# Redesigning an antibody Fv against ParE

Our target is the plasmid stabilization protein ParE from Capnocytophaga.

Target sequence: MEEYEVILSSLANKEWLKVIDWYNDKREGLGFEVFDEIDEYLKRLKTLPYINRIVEGEIRLSTTPRFHFGIFYTVKTNTVFVIGIHNLREDYQDILRRI

Starting Fv, with its heavy chain (HC) and light chain (LC) each numbered sequentially: VH: QVQLVESGGNVVQPGRSLRLSCTASGFFFSDYDMHWVRQAPDKGLEWVAIIEDVDDEKFYADSVKGRFTISRDNSKDTLYLQMNSLRAEDTAVYYCAKLPPILVQDYNRDVWGQGTTVTVSS VL: DIQMTQSPSTLSASVGDRVTITCRASQSIFKLLAWYQQKPGKAPKLLIYKASDLQSGVPSRFSGSGSGTEFTLTISGLQPDDFATYYCQQRYYGSTFGQGTKVEIK

Folding the sequences together gives this model.
């Protein structure tokens, strides 16, 4: 069974880190819960890169069920490339143009 | 070939200033956070400063805050450290480094220069 | 600055041993910790990021664990090539290295 490498863009990496402080400011410990759910769904892409539908061009969207974050990614040979991590309750159209 | 080369290390008296340079090659310099890390003789590593790729935000260790300034010139692929009001405890080998984000992808390796030596003595 | 305290400062071990190095943060850094190896006369090398994730090309005998304030680097089946000094680094707020742990092989 082959696993894909999951690679985050610099921007996606920083978007994921910002979750910690932003949500902890809303409620103590909440940011860690949001971060961990995103981490769980990133790890699932290692073996299930095609499980999520294409939402624009080659871009696929994984949606986290508890906190409704989107993991925006493309799939290349043996690689999942994450281009954005974003709260789906907010406008995310600019992510779809990052290609 | 990905490479970082430091320069500008010297022997100086306390209270003087010195500017270190680090020239990068083999990668898109502006896309990465860049760091200065120093190591005093027979001592451990001490992080000095970072300049982030996003908005060029800058952070400093408490030991150098107010005295040192990190900067970069993306047109020259060069990182700088301006060191003012130098003290004996600033004596160290200074490394520039491309340290991957803490959430590193498997192919994004850390890159370090060979270091440049700063000696502050009377 | 967040203080990072490593223990032990020095340890001696034989080839094949299991070695454990600990790192304590003065406040929670969640999982935002890295481990580095430095051999004499060389620049440091990243081993582990995000507390437990192994950097590409690093032997699987290295492993990391921990979250919050307590972190551990483990070397299972110590090799002669593992003679080095090891540093933890927090990257939650600014950055801070631990003081280092020198591993000596007899």
């Amino acid at each position: 069974m082959e696993e894909y490498e999951v690679i985050l863009s610099s921007l996606a990496n920083k978007e994921w880190l910002k979750v910690i402080d932003w949500y902890n400011d809303k409620r103590e410990g909440l940011g860690f819960e949001v971060f961990d759910e995103i981490d769980e769904y990133l790890k699932r892409l290692k073996t299930l890169p095609y499980i999520n539908r294409i939402v624009e061009g080659e871009i696929r969207l994984s949606t986290t069920p508890r906190f409704h974050f989107g993991i925006f990614y493309t799939v290349k040979t043996n690689t999942v490339f994450v281009i954005g991590i974003h709260n789906l309750r907010e406008d995310y159209q600019d992510i779809l143009r990052r290609i | 070939q990905v490479q970082l080369v430091e320069s500008g290390g010297n022997v100086v008296q306390p209270g003087r200033s010195l500017r270190l340079s680090c020239t990068a090659s083999g990668f898109f310099f502006s896309d990465y956070d860049m760091h200065w890390v120093r190591q005093a003789p027979d001592k451990g590593l001490e992080w000095v400063a970072i300049i982030e790729d996003v908005d060029d935000e800058k952070f400093y260790a408490d030991s150098v805050k107010g005295r040192f300034t990190i900067s970069r010139d993306n047109s020259k692929d060069t990182l700088y450290l301006q060191m003012n009001s130098l003290r004996a405890e600033d004596t160290a080998v200074y490394y520039c480094a491309k340290l991957p984000p803490i959430l590193v992808q498997d192919y994004n390796r850390d890159v370090w220069g060979q270091g440049t030596t700063v000696t502050v003595s009377s | 600055d967040i203080q990072m305290t490593q223990s032990p400062s020095t340890l001696s071990a034989s080839v094949g041993d299991r070695v454990t190095i600990t790192c304590r943060a003065s406040q929670s850094i969640f999982k935002l910790l890295a481990w580095y190896q430095q051999k004499p006369g060389k620049a440091p090398k990243l081993l582990i990021y995000k507390a437990s994730d192994l950097q590409s090309g690093v032997p699987s005998r290295f492993s990391g664990s921990g979250s919050g304030t307590e972190f551990t680097l483990t070397i299972s089946g110590l090799q002669p090539d593992d003679f080095a000094t090891y540093y933890c680094q927090q990257r939650y707020y600014g950055s801070t290295f631990g003081q280092g742990t020198k591993v000596e092989i007899k």

Every structure and outcome we discuss is a model's prediction, plausible but never measured.

## Round 1: HC V104I

We compare HC V104I with the running best, our starting design, and its predicted binding is about equivalent. HC Val104, in CDR-H3, has no lasting contact with the target. Isoleucine, one carbon larger, rests against Val6 and Leu8 on a target strand. That looks like a sensible hydrophobic match, and the contacts don't tell us why it brings no benefit. We keep valine.

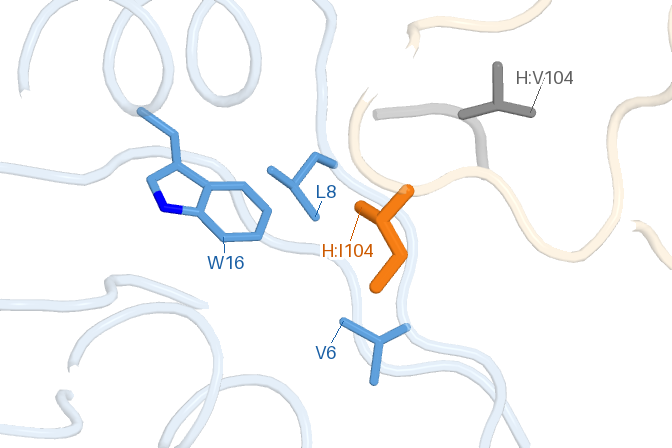
HC V104I near target Val6, Leu8 and Trp16, with the old side chain in gray, the new one in orange and target residues in blue. These views use one predicted model apiece and draw its polar contacts as dashes; some don't hold up in repeat predictions, and the text doesn't count them.

## Round 2: HC Q105S

The computed outcome of HC Q105S is a more stable complex. Glutamine at this CDR-H3 position finds no regular partner on the target, whereas serine forms a hydrogen bond to the backbone of target Val6. A short polar side chain probably fits beside the strand more easily than a long, flexible one. We carry HC Q105S forward in the new running best.

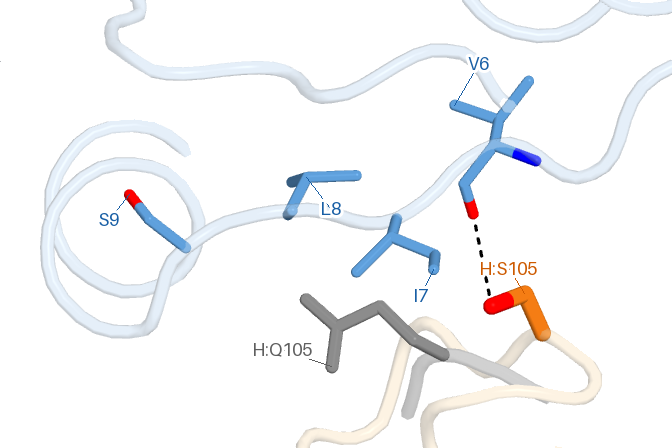
HC Q105S beside target Val6, Ile7, Leu8 and Ser9.

## Round 3: LC Y92V

With LC Y92V, the modelled association deteriorates sharply. LC Tyr92, in CDR-L3, hydrogen-bonds to Asp21 on a target helix. Valine is much shorter and has no polar group to offer a carboxylate, so losing that bond is a plausible cause. The variant cannot be placed reliably on the target, however, so we can't say what valine touches. Tyrosine stays.

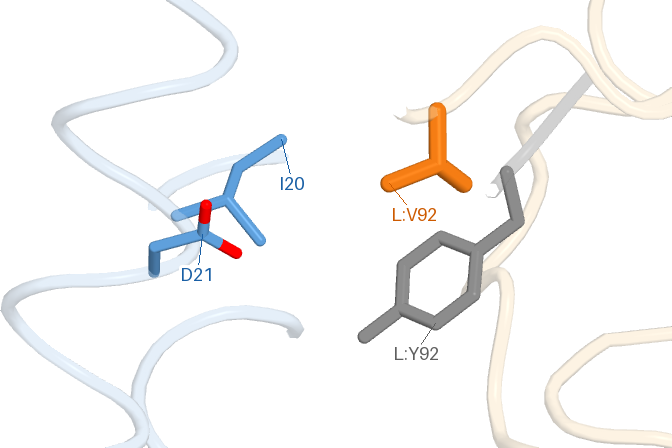
LC Y92V with target Ile20 and Asp21.

## Round 4: LC Y92G

When introduced into the running best, LC Y92G is predicted to impair binding. Glycine gives up the hydrogen bond to target Asp21 and makes no consistent contact in its place. Since removing the side chain also hurts, valine's shape is unlikely to be the whole story, and tyrosine seems to contribute something of its own. We leave it in place.

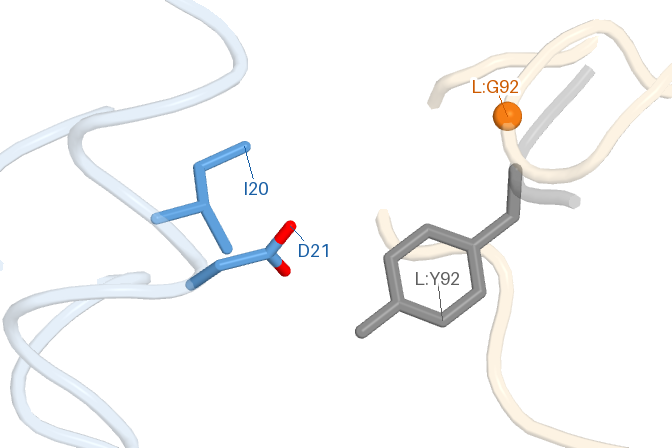
LC Y92G near target Ile20 and Asp21.

## Round 5: HC L103K

The CDR-H3 substitution HC L103K leaves predicted binding about as it is. HC Leu103 lies against target Asn13, Trp16 and Phe35, and lysine holds none of those contacts. But look at its neighbour: HC Ile102 gains a backbone hydrogen bond to target Asn13, along with packing on target Trp16 and Leu17. The loop may be compensating by offering this largely nonpolar patch another hydrophobic residue. The running best is unchanged.

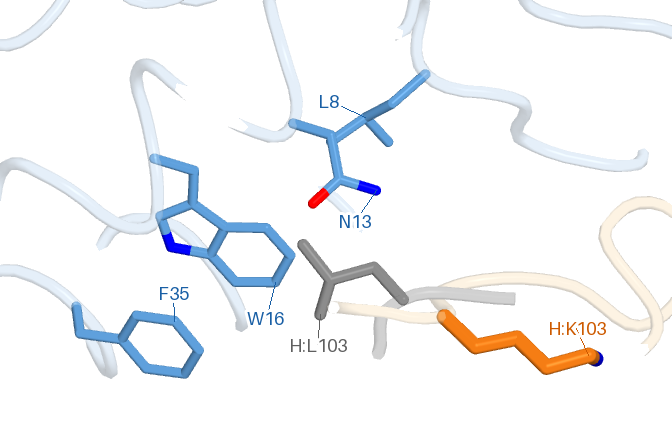
HC L103K with target Leu8, Asn13, Trp16 and Phe35.

## Round 6: LC K50A

LC K50A greatly weakens computed binding. LC Lys50, in CDR-L2, both leans on target Phe35 and forms a salt bridge with target Asp39. Alanine has neither the reach nor the charge for that, and the model finds no dependable binding position for the variant. We can infer that lysine's contributions outweigh any repulsion from nearby target Lys43, and we keep it.

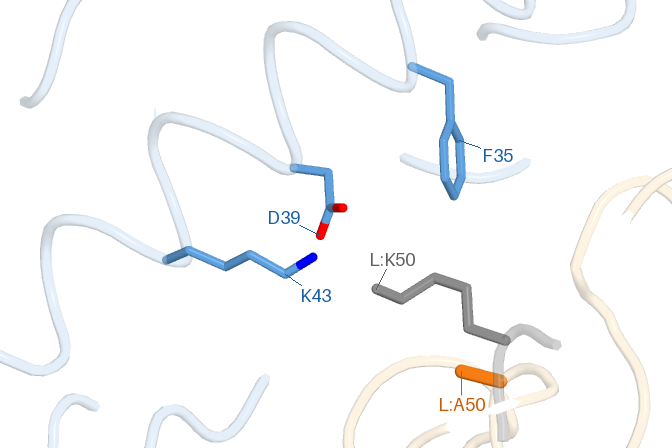
LC K50A with target Phe35, Asp39 and Lys43.

## Round 7: LC L32G

Set against the running best, the LC L32G variant is predicted to bind less well. LC Leu32, in CDR-L1, meets target Leu17, and glycine has no side chain to maintain that contact. The binder also shifts: HC Val104 picks up target Trp16, while HC Tyr107 lets go of target Glu5. A hydrophobic side chain here probably helps seat the Fv against the helix. We set glycine aside.

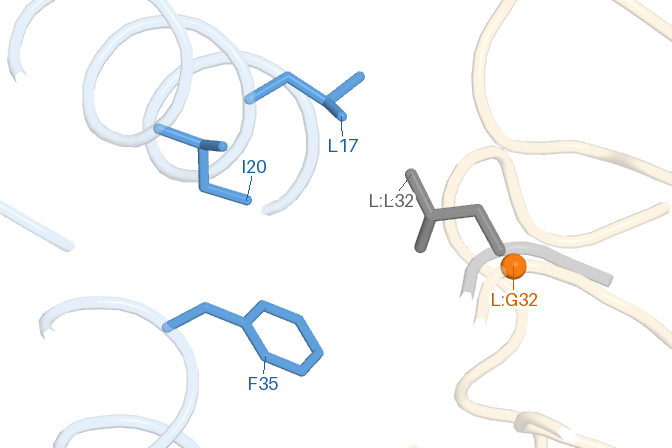
LC L32G near target Leu17, Ile20 and Phe35.

## Round 8: LC R91Y

For LC R91Y, the predicted outcome is a stabilized complex. LC Arg91, in CDR-L3, makes no persistent target contact, and tyrosine only grazes target Leu17. The larger change is on the other chain, where HC Ile102 gains a backbone hydrogen bond to target Asn13 and packs against both that residue and target Trp16. So the benefit may be indirect, with a neutral aromatic ring supporting CDR-H3 better than a charged arginine does. LC R91Y joins HC Q105S in the running best.

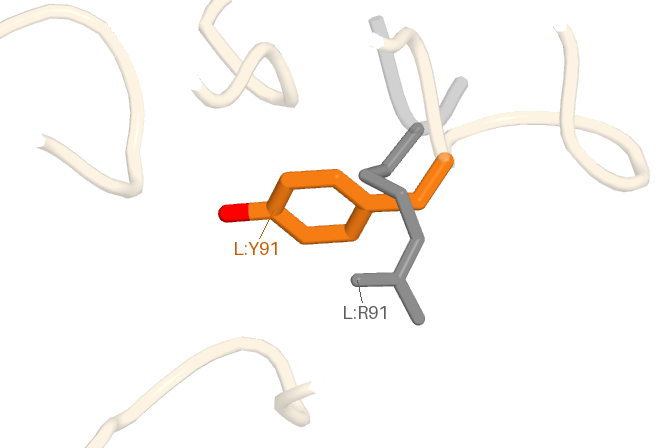
LC R91Y, with no target residue close enough to be drawn.

## Round 9: LC F30L

With LC F30L, the association is expected to become much weaker. LC Phe30, in CDR-L1, spans a hydrophobic patch formed by target Ile20, Phe32 and Phe35. Leucine keeps Ile20 and Phe32 but misses Phe35, and elsewhere HC Asp33 loses its hydrogen bond to target Ser10. Being hydrophobic is apparently not enough, and the breadth and flatness of the ring seem to matter too. Phenylalanine stays.

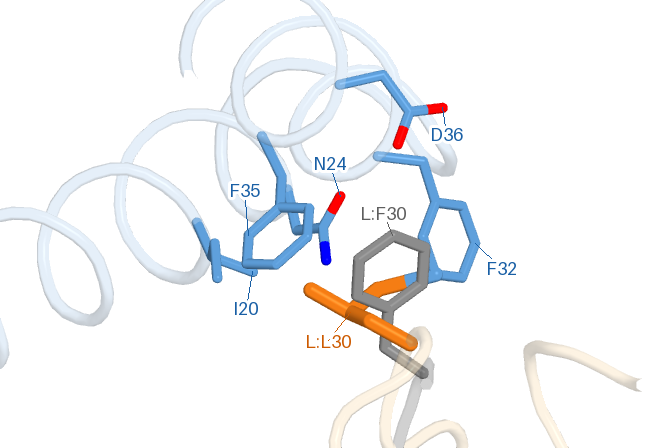
LC F30L among target Ile20, Asn24, Phe32, Phe35 and Asp36.

## Round 10: LC L32V

Introduced into this binder, LC L32V improves predicted binding. Valine touches target Leu17 and Phe35, just as leucine does in the running best, so the differences lie around it. LC Phe30 trades target Phe35 for Asn24 and Gly31, and LC Lys50 adds packing against target Asp39. Meanwhile, hydrogen bonds are lost from HC Asp33 to target Ser10 and from HC Ser105 to target Glu5.

One reading is that valine preserves the hydrophobic contact that glycine lacks, while its smaller size lets the neighbours settle. We carry LC L32V forward.

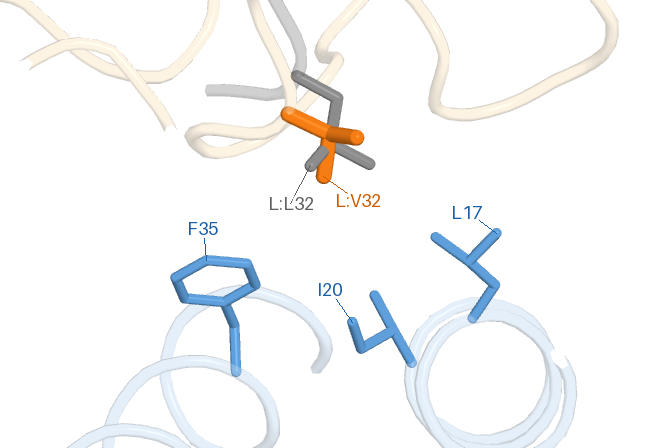
LC L32V with target Leu17, Ile20 and Phe35.

## Round 11: HC N108Y

Back in CDR-H3, HC N108Y severely weakens modelled binding. HC Asn108 only brushes target Ile7 and Leu8, but light contact need not mean spare room. A bulky ring could crowd the strand or disturb the loop. With no trustworthy arrangement for the variant complex, that remains a guess. We keep asparagine.

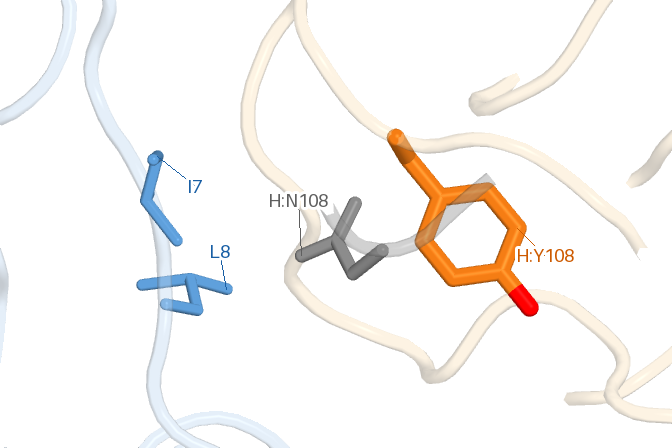
HC N108Y laid onto the earlier design's pose, beside target Ile7 and Leu8.

## Round 12: HC S105G

HC S105G is predicted to weaken binding. By now HC Ser105 rests against target Glu5, which glycine hardly reaches. HC Tyr107 gains a backbone hydrogen bond to that glutamate, and LC Phe30 regains target Phe35. Against that, LC Lys31 and LC Val32 both lose target Phe35, and LC Lys50 loses its packing on target Asp39. Glycine may loosen the loop, with effects that spread across the interface. Serine remains.

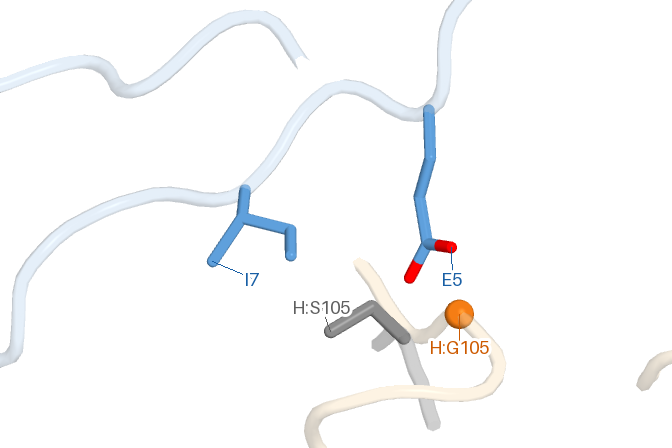
HC S105G beside target Glu5 and Ile7.

## Round 13: HC L103T

We weigh HC L103T against the running best, and its computed binding is worse. HC Leu103 now sits on target Val6 and Leu8. The shorter, more polar threonine only skims those residues, along with target Asn13 and Trp16.

Why, then, is lysine tolerated in round 5? There, HC Ile102 gains contacts as leucine's are lost. Here it is already engaged and nothing new appears, so the lost packing may go uncompensated. We keep leucine.

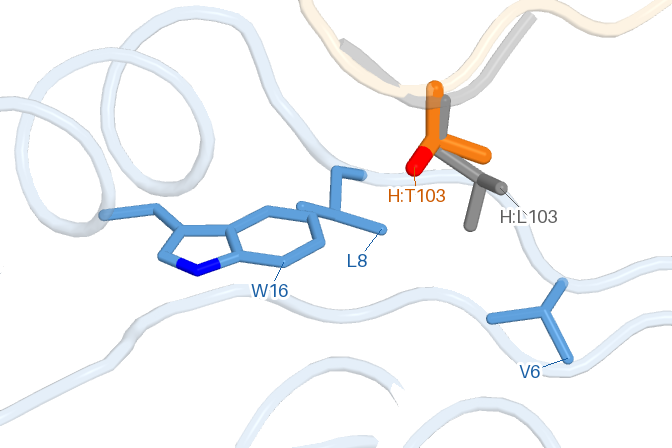
HC L103T near target Val6, Leu8 and Trp16.

## Round 14: LC S28D

The modelled outcome of LC S28D is a strongly destabilized complex. LC Ser28, in CDR-L1, just reaches target Phe32, and aspartate presses more fully against it. But a carboxylate is costly to strip of water, and a nonpolar ring offers little in return. That mismatch may explain why LC Phe30 loses target Asn24, and why LC Lys31 and LC Val32 lose target Phe35. Serine stays.

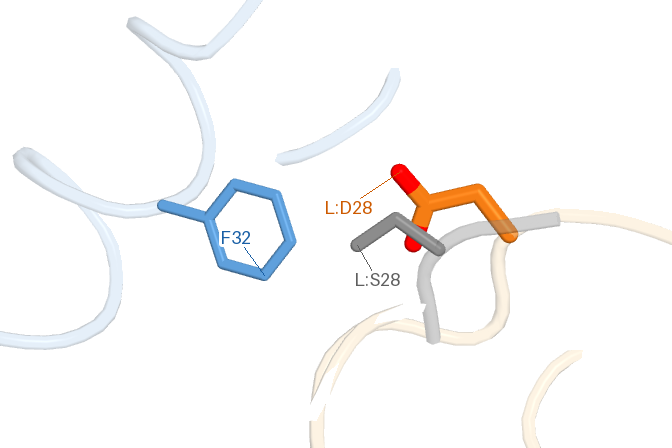
LC S28D next to target Phe32.

## Round 15: LC F30Y

With LC F30Y, predicted association falls off steeply. Tyrosine keeps target Ile20 and Phe32, exchanges Asn24 and Gly31 for Phe35 and Asp36, and hydrogen-bonds to that aspartate. Its neighbours lose out: LC Lys31 and LC Val32 come off target Phe35, and LC Lys50 no longer packs against target Asp39. Accommodating the hydroxyl seems to cost more than the new bond returns. We keep phenylalanine.

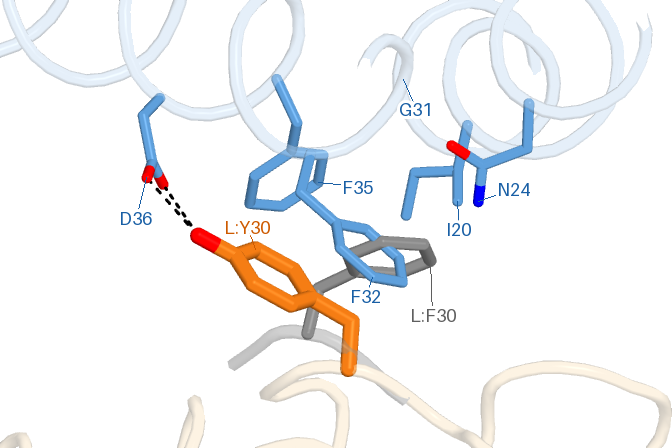
LC F30Y among target Ile20, Asn24, Gly31, Phe32, Phe35 and Asp36.

## Round 16: HC E52P

Placed in the running best, HC E52P is expected to impair binding badly. HC Glu52, in CDR-H2, lies against target Lys14, which proline scarcely touches. Farther away, HC Leu103 moves from target Val6 to Trp16 and Leu42, LC Val32 loses target Leu17, and LC Asp53 gains a salt bridge with target Lys43. Proline both removes a negative charge beside a lysine and constrains the backbone, and either could be responsible. Glutamate remains.

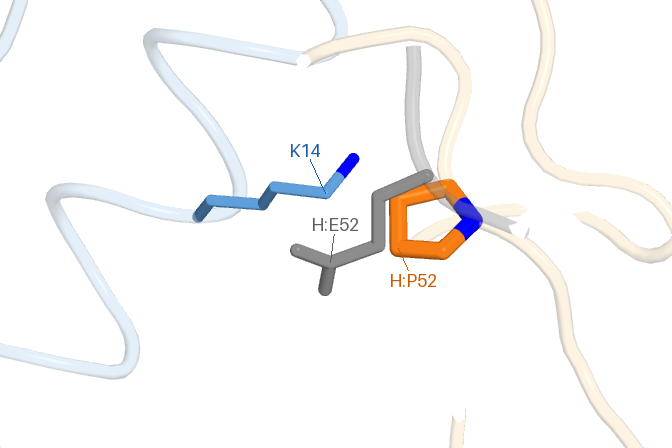
HC E52P beside target Lys14.

## Round 17: HC S105H

The CDR-H3 substitution HC S105H markedly weakens predicted binding. Where serine simply rests on target Glu5, histidine packs against target Glu5 and Ile7 and hydrogen-bonds to both Glu5 and the Val6 backbone. However, HC Leu103 swaps target Val6 for Trp16, and HC Asp106 loses its backbone hydrogen bond to target Glu5, though it also escapes that residue's like charge. The contacts alone don't explain so large a loss, but the ring may displace the loop. We keep serine.

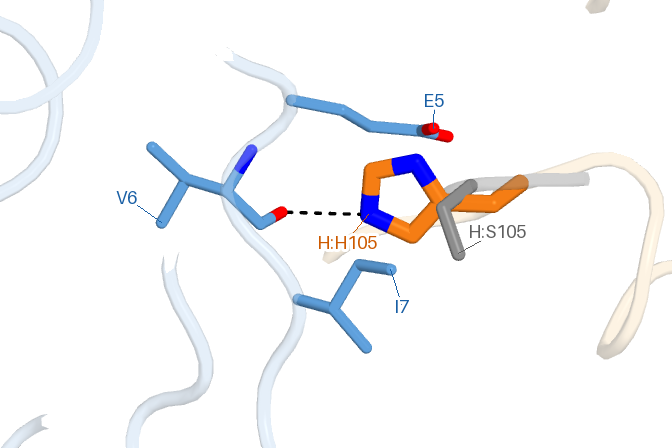
HC S105H with target Glu5, Val6 and Ile7.

## Round 18: LC Y92W

LC Y92W greatly weakens binding in the model. Tryptophan is aromatic and can donate a hydrogen bond, but it is bulkier than tyrosine and carries its donor in a different place. The variant's position on the target is too uncertain for us to read its contacts. Together with valine and glycine, it suggests that tyrosine's particular geometry suits the bond to target Asp21. Tyrosine stays.

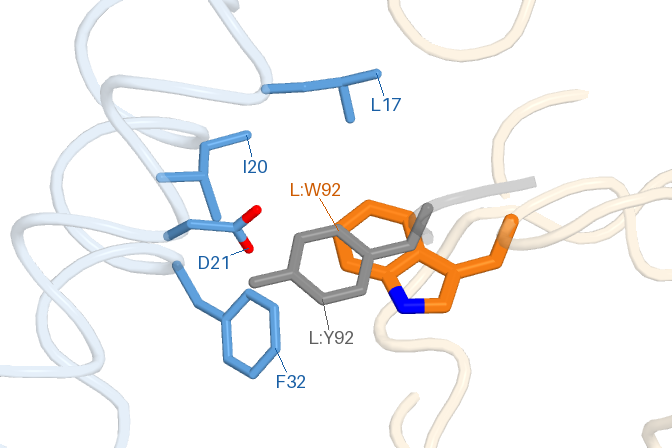
LC Y92W near target Leu17, Ile20, Asp21 and Phe32.

## The overall best design

Our best design is HC Q105S + LC L32V + LC R91Y. It is predicted to bind far better than the starting Fv, and its interface is modelled with confidence.

Final sequence: VH: QVQLVESGGNVVQPGRSLRLSCTASGFFFSDYDMHWVRQAPDKGLEWVAIIEDVDDEKFYADSVKGRFTISRDNSKDTLYLQMNSLRAEDTAVYYCAKLPPILVSDYNRDVWGQGTTVTVSS VL: DIQMTQSPSTLSASVGDRVTITCRASQSIFKVLAWYQQKPGKAPKLLIYKASDLQSGVPSRFSGSGSGTEFTLTISGLQPDDFATYYCQQYYYGSTFGQGTKVEIK

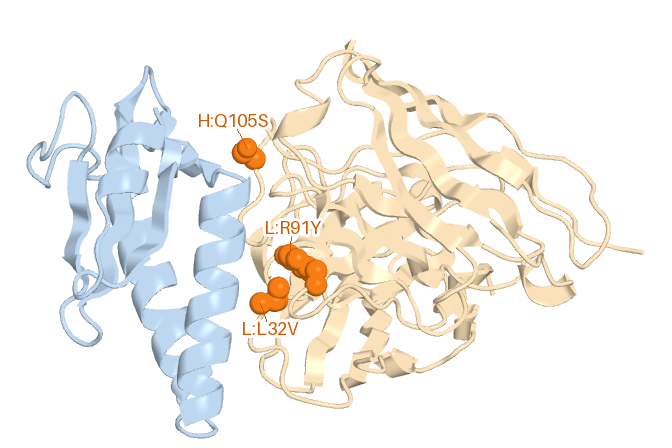
The whole final complex, with the target in pale blue, the binder in pale orange and the side chains changed by HC Q105S + LC L32V + LC R91Y as orange spheres.

## What ParE wants from a binder

Let's start on the target's helices, where the predictions favor closely fitted hydrophobic side chains. LC Phe30 covers target Ile20 and Phe32, while the compact LC Val32 shares target Leu17 and Phe35 with HC Ile102. That isoleucine also engages target Asn13 and Trp16, apparently helped by LC Tyr91.

Around this patch, they favor complementary polar groups. LC Lys31 and LC Lys50 pair with target Asp36 and Asp39, and LC Tyr92 hydrogen-bonds to target Asp21. The acidic HC Asp33, HC Glu52 and HC Asp53 gather around target Lys14. Along the target's strand, the preference is for leucine at HC 103, against Val6 and Leu8, and a small serine at HC 105, against Glu5.

What should we avoid? The predictions go against glycine at LC 32 or HC 105, bulky rings at HC 105 or HC 108, threonine at HC 103, aspartate at LC 28, alanine at LC 50 and proline at HC 52. Even close chemical relatives fare poorly in place of LC Phe30 and LC Tyr92. On this target, the predictions favor side chains that let their neighbours sit well, and a new contact can be a poor trade when it displaces existing ones.